The target is an acyl carrier protein from Micromonospora: MTDNTRWPPGFEALLRRYLTIDEGAELTPEMALAEHGLDSMATVSLLLDLESEYAVTIPDDRLMDFVTTDVGGLWKMLADAGATPSVARDGGGMSR
The binder is a minibinder of 83 residues, and this is the starting design: SSLIEKFEKIVKEFYSVAEKNKDKFENGDPEVYEAFLGLQKFFNELEDLYYYYKYEGPGDEKKLKKVAAFMEMMLRYLKRLLA

Here is the predicted structure of the unmutated complex.
């Protein structure tokens, strides 16, 4: 879970708004989205928030994968679509 | 626009297929039956979300298209469960 390919902090913050995860518990790549409280409405809202945050579009033919994936798979899906790490340091010279 | 027509067609077809085949699911593989039940719940919630975005929100076409795309994928998955 401490892999160098881990998702940016902003991704985790978005997920915690939608998933049922005990406060203080570690978010792990193996956590299945469906097993952590993600109903249909939250699924679409999460997808839309992620697409907006990372300026990517998940292709329609990947939407079933989005529903059935785990946290690690979700980040990989976004990265494959062109997502880059959150711009948490955007106040100081980030190239855009 | 054809989006509302597509939505209505997807809804009608999903519930028709689900109702026509519910005995097959109930009497089949327990894992397939659980998937069928979850899929129906998921689809019903997306239908409610579509109406919410359409009639109570600003009518954001991007959101409506994304919900309909999810619903269409769920219809395809329902049909694969029957194969």
């Amino acid at each position: 879970m401490t892999d160098n390919t881990r998702w940016p902090p902003g991704f985790e913050a978005l997920l915690r708004r939608y998933l049922t995860i005990d406060e203080g518990a570690e978010l792990t790549p193996e956590m299945a989205l469906a097993e952590h409280g993600l109903d249909s409405m939250a699924t679409v809202s999460l997808l839309l928030d992620l697409e907006s945050e990372y300026a990517v579009t998940i292709p329609d033919d990947r939407l079933m994968d989005f529903v059935t994936t785990d946290v690690g798979g979700l980040w990989k899906m976004l990265a494959d679509a062109g997502a880059t790490p959150s711009v948490a340091r955007d106040g100081g010279g980030m190239s855009r | 626009s054809s989006l509302i027509e597509k939505f209505e067609k997807i809804v009608k077809e999903f519930y028709s297929v689900a109702e026509k085949n519910k005995d097959k699911f109930e009497n089949g593989d327990p894992e397939v039956y659980e998937a069928f039940l979850g899929l129906q719940k998921f689809f019903n919630e997306l239908e409610d979300l579509y109406y919410y975005y359409k009639y109570e929100g600003p009518g954001d076409e991007k959101k409506l298209k994304k919900v309909a795309a999810f619903m269409e994928m769920m219809l395809r998955y329902l049909k694969r469960l029957l194969a």

Acyl carrier proteins carry their cargo on an arm attached to a conserved serine, here Ser40. The site surrounds that serine. Asp39 lies in a loop, and the rest is helical: a greasy surface of Met41, Val44, Leu47, Leu48, Leu63, Met64, Phe66 and Val67, edged by the acidic Glu51, Asp60 and Asp61. The binder approaches with its helices 2 and 3. On helix 2, Phe42, Glu45, Leu46 and Leu49 face the target's Ser40 to Val44 stretch. On helix 3, Phe70 fills the greasy centre, while Lys66 packs on leucines and pairs with Glu51. Everything here is computed: a structure prediction model supplies the poses and scores each interface, and no lab measurement stands behind either.

We begin on helix 2 with three mutations together, F42E, E45Q and L46Q. In the reference, Phe42 packs on the target's Ser40, Thr43 and Val67, and its backbone hydrogen-bonds to Ser40. Glu45 hydrogen-bonds to Ser40 through its side chain, and Leu46 packs on the same serine. By the score, this design is far inferior to the reference, which stays. The model settles on no reliable placement, so there are no new contacts to read. A likely reason is that a charge and a polar group replace two greasy side chains, though the three mutations can't be separated.

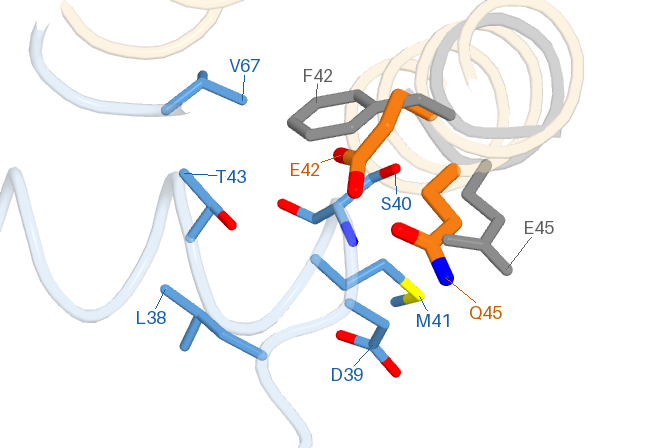
F42E and E45Q near the target's Ser40, Thr43 and Val67, laid onto the earlier pose, with old side chains in gray, new ones in orange and target residues in blue. The close-ups each come from a single predicted structure, whose polar contacts are dashed; the text follows the consensus of the predictions, so the two can differ.

The next design keeps position 42 greasy: F42I, with E45L and, on helix 3, Y77W. Tyr77 packs on the target's Met64; Phe42 and Glu45 make the Ser40 contacts just described. The modelled interaction gets much weaker, and the reference is unchanged. Again no dependable pose emerges. Isoleucine lacks the aromatic ring and leucine can't replace glutamate's hydrogen bonds, so either loss may contribute, but the group hides which matters.

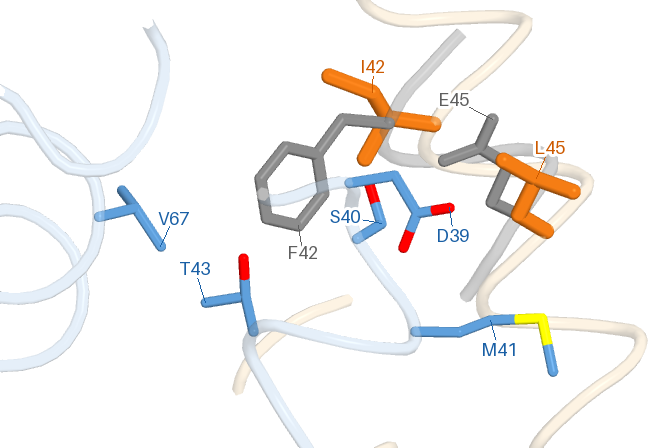
F42I and E45L beside the target's Ser40, Met41, Thr43 and Val67.

Now a single mutation on helix 3, A69L. Ala69 is a small residue packing on the target's Asp60. The predicted effect is negative, a plain loss, and alanine stays. The model no longer gives a trustworthy placement. Leucine is much larger than alanine, so crowding beside Asp60 is a reasonable inference.

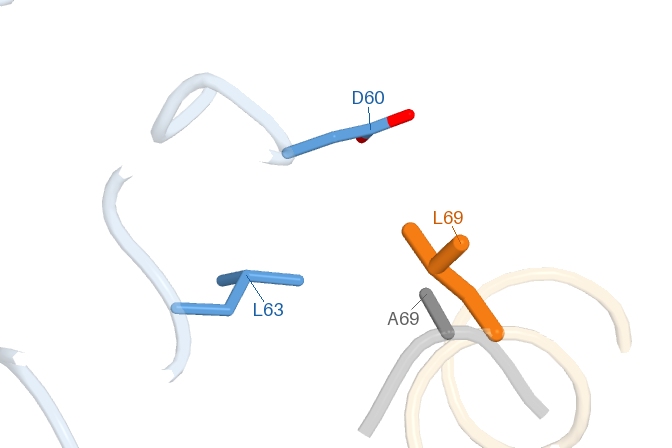
A69L beside the target's Asp60 and Leu63.

Back on helix 2, E45G acts alone. It removes the side chain that hydrogen-bonds to Ser40, both to its side chain and to its backbone. The score shows a predicted gain, and E45G enters the reference. Gly45 makes only light contact with Ser40, while the backbone of the binder's Leu46 picks up a hydrogen bond to that serine. Perhaps the smaller residue leaves room for this exchange.

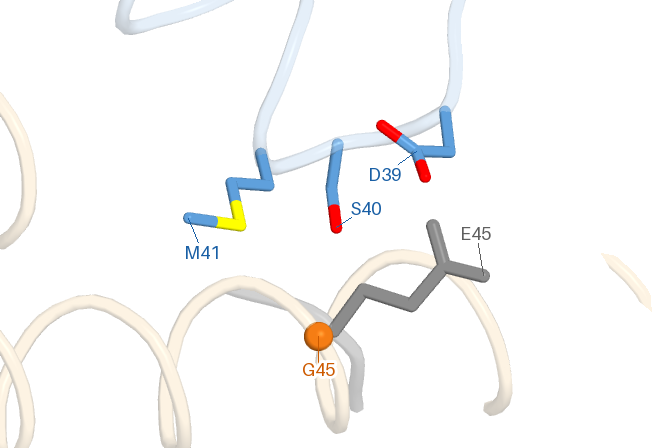
E45G near the target's Asp39, Ser40 and Met41.

That makes Leu46 worth a look. It packs on Ser40 and now bonds to it through its backbone. The mutation is L46V, a slightly smaller greasy residue. This design is inferior by the score, and leucine remains. Val46 packs on Val44 instead of Ser40; elsewhere, Phe42 loses its backbone bond to Ser40, and Phe70 its packing on Thr43. Valine's shorter side chain may simply not fill leucine's place.

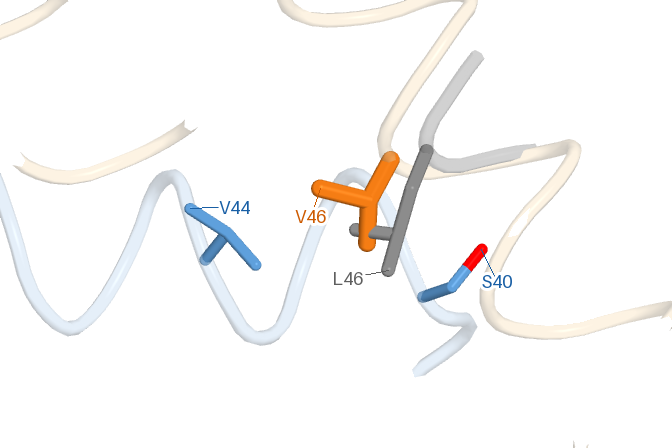
L46V beside the target's Ser40 and Val44.

At the same position, L46P replaces the same Ser40 contacts with a proline. The predicted loss is large, and the reference holds. Pro46 packs on Met41. Lys66 and Val67 of the binder gain packing on Val44, but Leu49 loses its own there, Tyr53 leaves Leu48, and Lys66 drops a hydrogen bond to the backbone of Ile58. Proline tends to disrupt helices, which probably explains much of this.

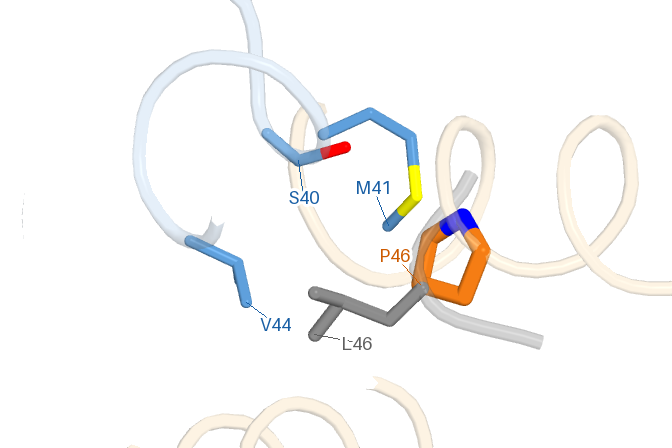
L46P near the target's Ser40, Met41 and Val44.

Three mutations come next: G45H, F70G and Y77I. Gly45 lightly touches Ser40, and Tyr77 packs on Met64. Phe70 is the most connected residue, packing on the target's Thr43, Val44, Leu47, Leu63, Phe66 and Val67. The modelled interaction becomes far weaker, so none of the three is kept. No firm pose remains. Glycine leaves Phe70's greasy pocket without a side chain, a likely contributor, though the group doesn't prove it.

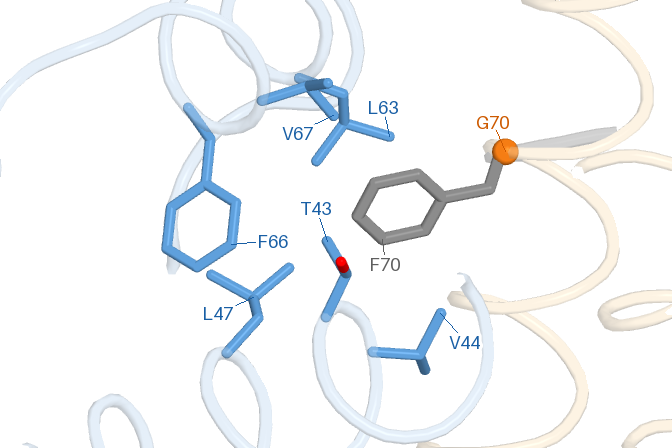
F70G among the target's Val44, Leu47, Leu63, Phe66 and Val67, laid onto the earlier pose.

The following design combines V11K on helix 1, Q40E on helix 2 and M73E on helix 3. Val11 and Gln40 have no steady contact with the target; Met73 packs on Leu63 and Met64. By the score this design is superior, and all three mutations join the reference. Lys11 and Glu40 still don't touch the target, and Glu73 keeps only Leu63. Tyr53 loses its packing on Leu48, and Lys66 loses both a salt bridge with Asp60 and its bond to Ile58's backbone. The contacts don't explain the gain, nor can we say which mutation brings it.

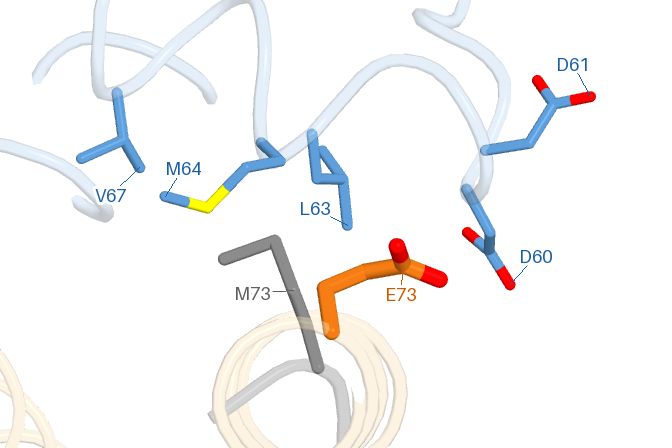
M73E near the target's Asp60, Asp61, Leu63 and Met64.

G45N, F70V and E73H arrive together. Before the change, Gly45 brushes Ser40, Phe70 fills its greasy pocket, and Glu73 packs on Leu63. The predicted effect is strongly negative; the reference stands. The model finds no convincing placement for the trio. Valine is greasy but smaller than phenylalanine and has no ring, so an underfilled pocket is one plausible cause among three changes.

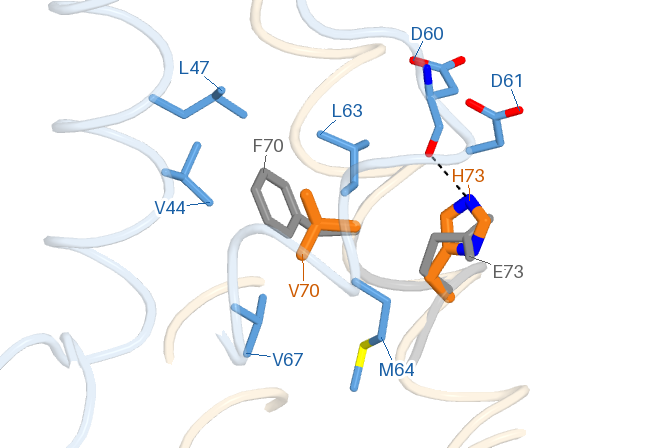
F70V and E73H near the target's Val44, Leu47, Leu63 and Met64.

Tyr53, on helix 2, has only light contact with the target's Val44, Ser45 and Leu48. Y53G tests it alone. The modelled interaction gets weaker, and tyrosine stays. Gly53 has no steady contact, even as Lys62 gains packing on Leu48 and Val67 on Val44. Losing the large aromatic side chain seems to cost more than those contacts return.

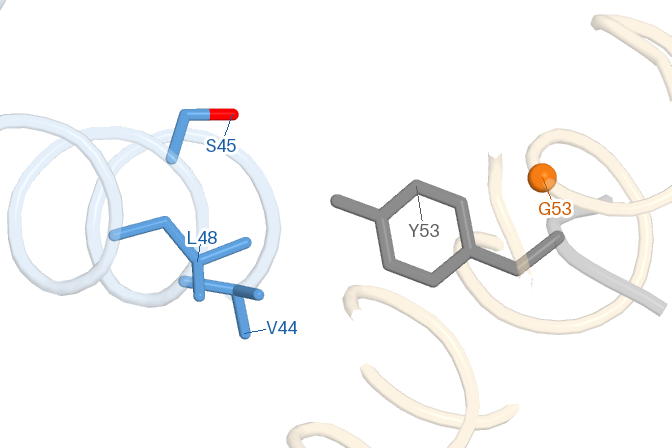
Y53G near the target's Val44, Ser45 and Leu48.

We return to Leu46, which in the present reference packs on Ser40 without the backbone bond. The mutation is L46Y, larger and aromatic. There is a predicted loss, and leucine is retained. Tyr46 packs on both Ser40 and Val44, but the binder's Phe42 loses Thr43 and Val67. The bulkier side chain may be displacing its neighbour.

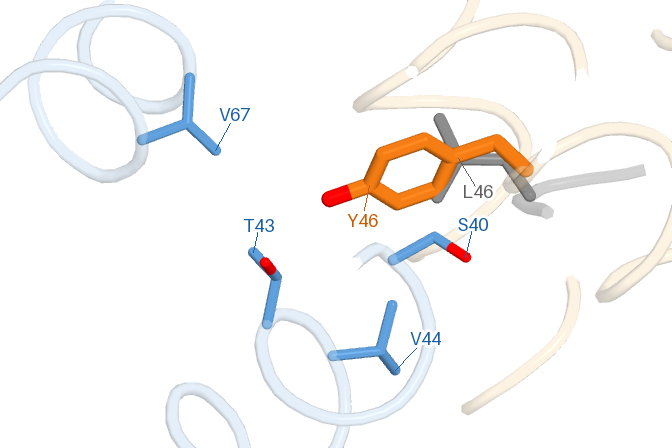
L46Y near the target's Ser40, Thr43, Val44 and Val67.

Next, F42L comes with K62R and E73P. Phe42 holds Ser40 by packing and backbone bond and also packs on Thr43 and Val67; Lys62 lightly touches Glu51, and Glu73 packs on Leu63. The score is essentially level with the reference, so nothing is carried forward. Leu42 keeps the backbone bond, Ser40 and Val67 but loses Thr43. Arg62 has no steady contact, and Pro73 only grazes Asp60 and Met64. Leu49 moves from Val44 to Ser40, Phe70 loses Val44, and Val67 gains it. Leucine is still greasy, which may preserve much of the contact, but opposing effects within the group could also cancel.

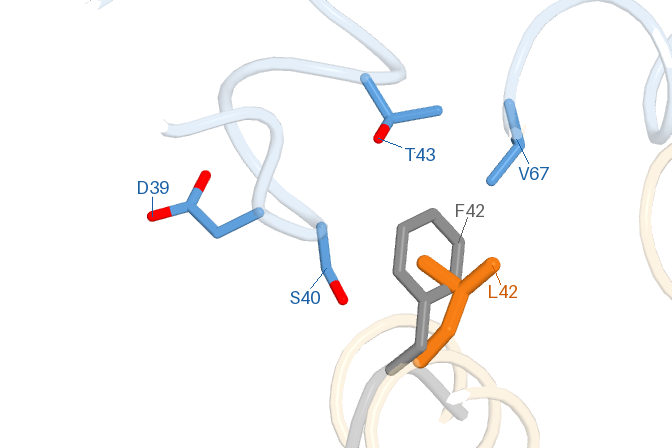
F42L near the target's Ser40, Thr43 and Val67.

On helix 3, K63R, A69I and F70E change together. Lys63 packs on Leu48, Ala69 lightly touches Asp60 and Leu63, and Phe70 sits in its greasy pocket. This design is far inferior by the score, and the reference keeps all three original residues. No reliable pose is left. A negative charge among greasy side chains is the likeliest problem, though Ile69 and Arg63 can't be cleared.

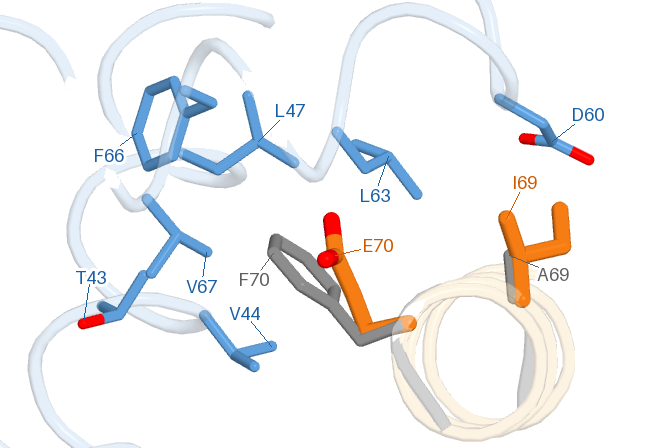
A69I and F70E among the target's Val44, Leu47, Asp60, Leu63 and Phe66, laid onto the earlier pose.

L46A trims the leucine that packs on Ser40 down to a methyl group. The predicted loss is large, so Leu46 stays. Ala46 only skims Met41, and Phe42's new packing on Val44 doesn't compensate. The small side chain probably leaves too little greasy contact.

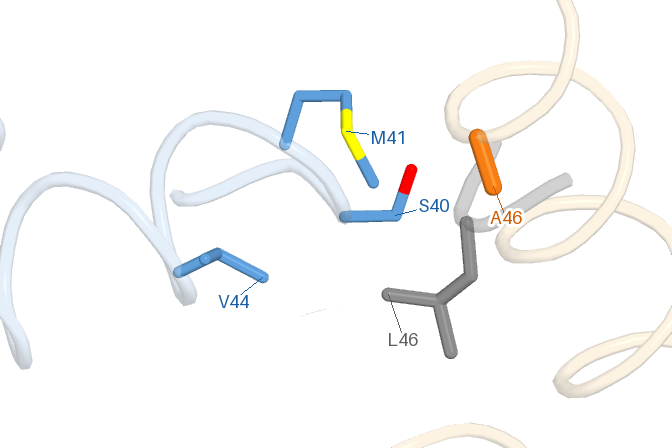
L46A near the target's Ser40, Met41 and Val44.

With A69N, a polar side chain replaces the alanine that lightly touches Asp60 and Leu63. The modelled interaction weakens, and alanine remains. Yet Asn69 both packs on and hydrogen-bonds to Asp60, Tyr53 regains Leu48, and Lys66 regains its bond to Ile58's backbone. The added contacts don't explain the loss; asparagine's greater size and polarity may carry a cost they don't show.

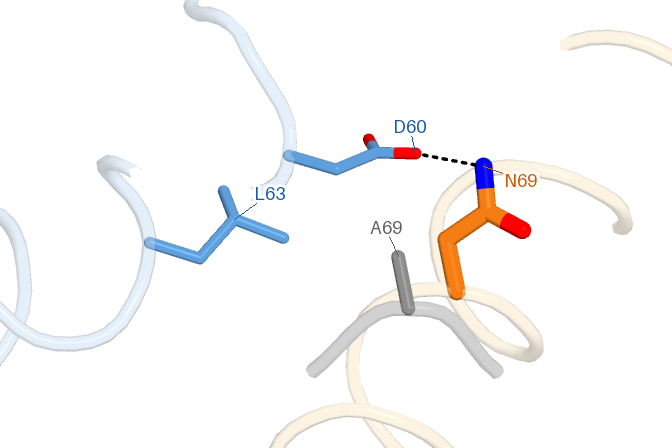
A69N beside the target's Asp60 and Leu63.

Another trio is K22R, A69V and Y77N. Lys22, on helix 1, has no steady target contact; Ala69 touches Asp60 and Leu63 lightly; Tyr77 packs on Met64. The design is inferior by the score, and the reference is unchanged. Arg22 still makes no steady contact, Val69 packs on Asp60, and Asn77 remains on Met64. Valine's extra bulk at 69 may matter, as may the lost ring at 77.

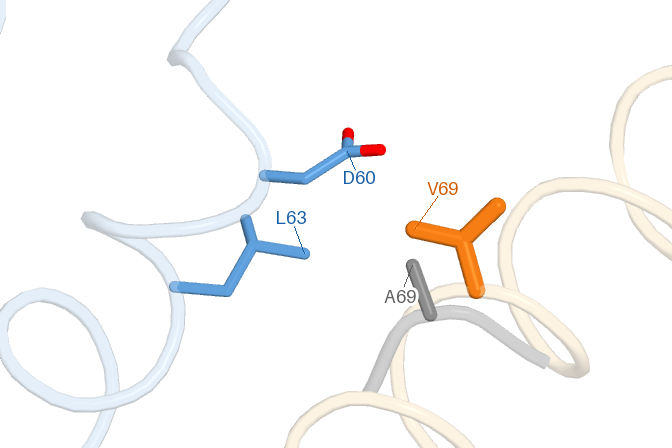
A69V beside the target's Asp60 and Leu63.

Leu49, on helix 2, packs on the target's Met41 and Val44. L49A shortens it, alone. The predicted effect is positive, and Ala49 becomes part of the reference. It keeps Met41 and gives up Val44. Around it, Tyr52 and Tyr53 gain packing on Met41, and Leu39 gains Met64. A smaller residue may let those larger neighbours closer.

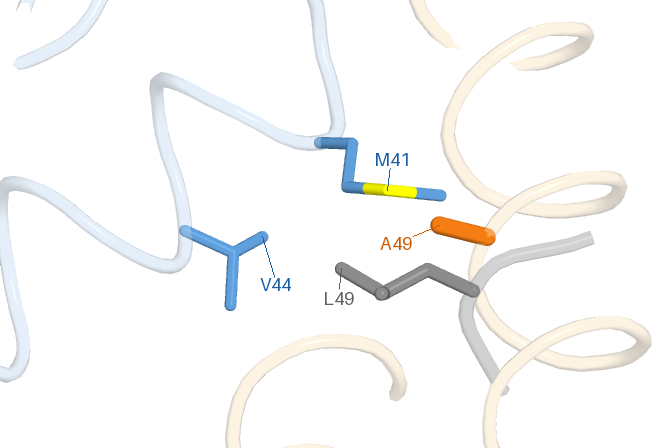
L49A near the target's Met41 and Val44.

Then L46Y returns, with Y53E and E73L. Leu46 packs on Ser40, Tyr53 now packs on Met41, and Glu73 packs on Asp61 and Leu63. The modelled interaction gets much weaker, and the reference remains. Tyr46 packs on Ser40 and Val44, Glu53 loses the target, and Leu73 packs on Leu63 and Met64. Phe42 gains Asp39, Lys62 pairs with Glu51, and Lys63 packs on Val44, but Leu39 loses Met64 and Phe42 loses Thr43 and Val67. Phe42 suffers the same losses when L46Y acts alone, so tyrosine's bulk is again a likely contributor.

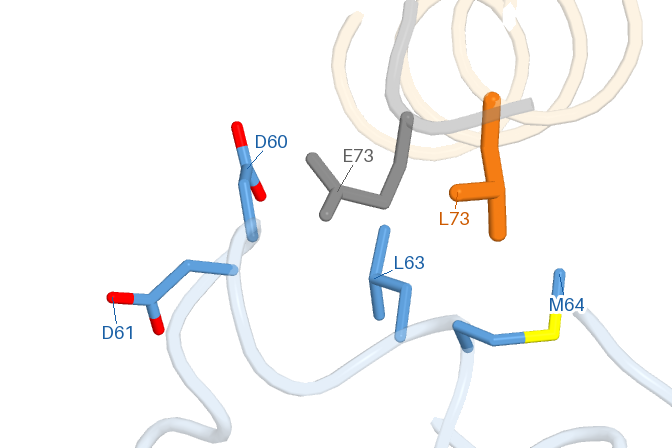
E73L near the target's Asp60, Asp61, Leu63 and Met64.

The best design therefore carries V11K, Q40E, E45G, L49A and M73E, and its predicted gain over the start is large: SSLIEKFEKIKKEFYSVAEKNKDKFENGDPEVYEAFLGLEKFFNGLEDAYYYYKYEGPGDEKKLKKVAAFMEEMLRYLKRLLA

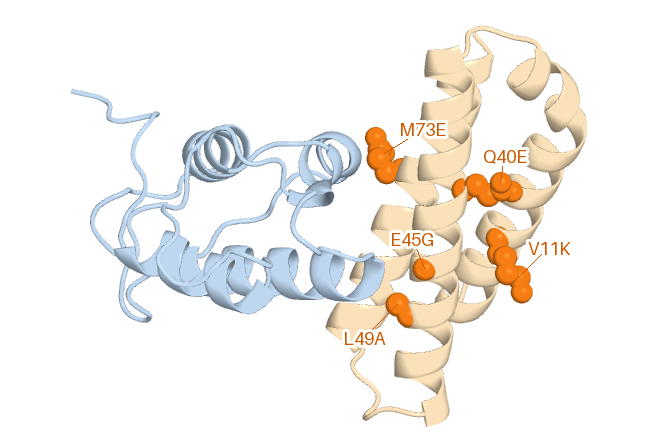
The whole complex, with the target in pale blue, the binder in pale orange and the side chains that differ from the start as orange spheres.

So what does this target want from a binder? The predictions favor a greasy, well-fitted core. Leucine at 46 has the firmest support: valine, proline, tyrosine and alanine each lose on their own. Phe70 has the broadest contacts and should probably stay large and aromatic, though glycine, valine and glutamate there are tried only in groups. Phe42 also looks best greasy; leucine appears in a group that breaks even, while isoleucine and glutamate appear in groups that fail.

Small residues suit the tight places. Glycine at 45 and alanine at 49 each gain alone. Alanine at 69 is preferred over leucine and asparagine in single tests, and the groups containing valine or isoleucine agree. Tyr53 is worth keeping, since glycine there loses alone. Lys66, which packs on leucines and pairs with Glu51, looks well suited to the acidic edge but is never varied.

Some positions stay open. Glu73 arrives in a successful trio with Lys11 and Glu40, so its own share is unknown, and changes at Tyr77 are never isolated. What the predictions advise against is charge or lost bulk in the greasy centre, proline at 46, and extra size at 69. They also warn against counting contacts: Asn69 gains a hydrogen bond and still scores worse, while Gly45 gives up its side chain's bonds and scores better.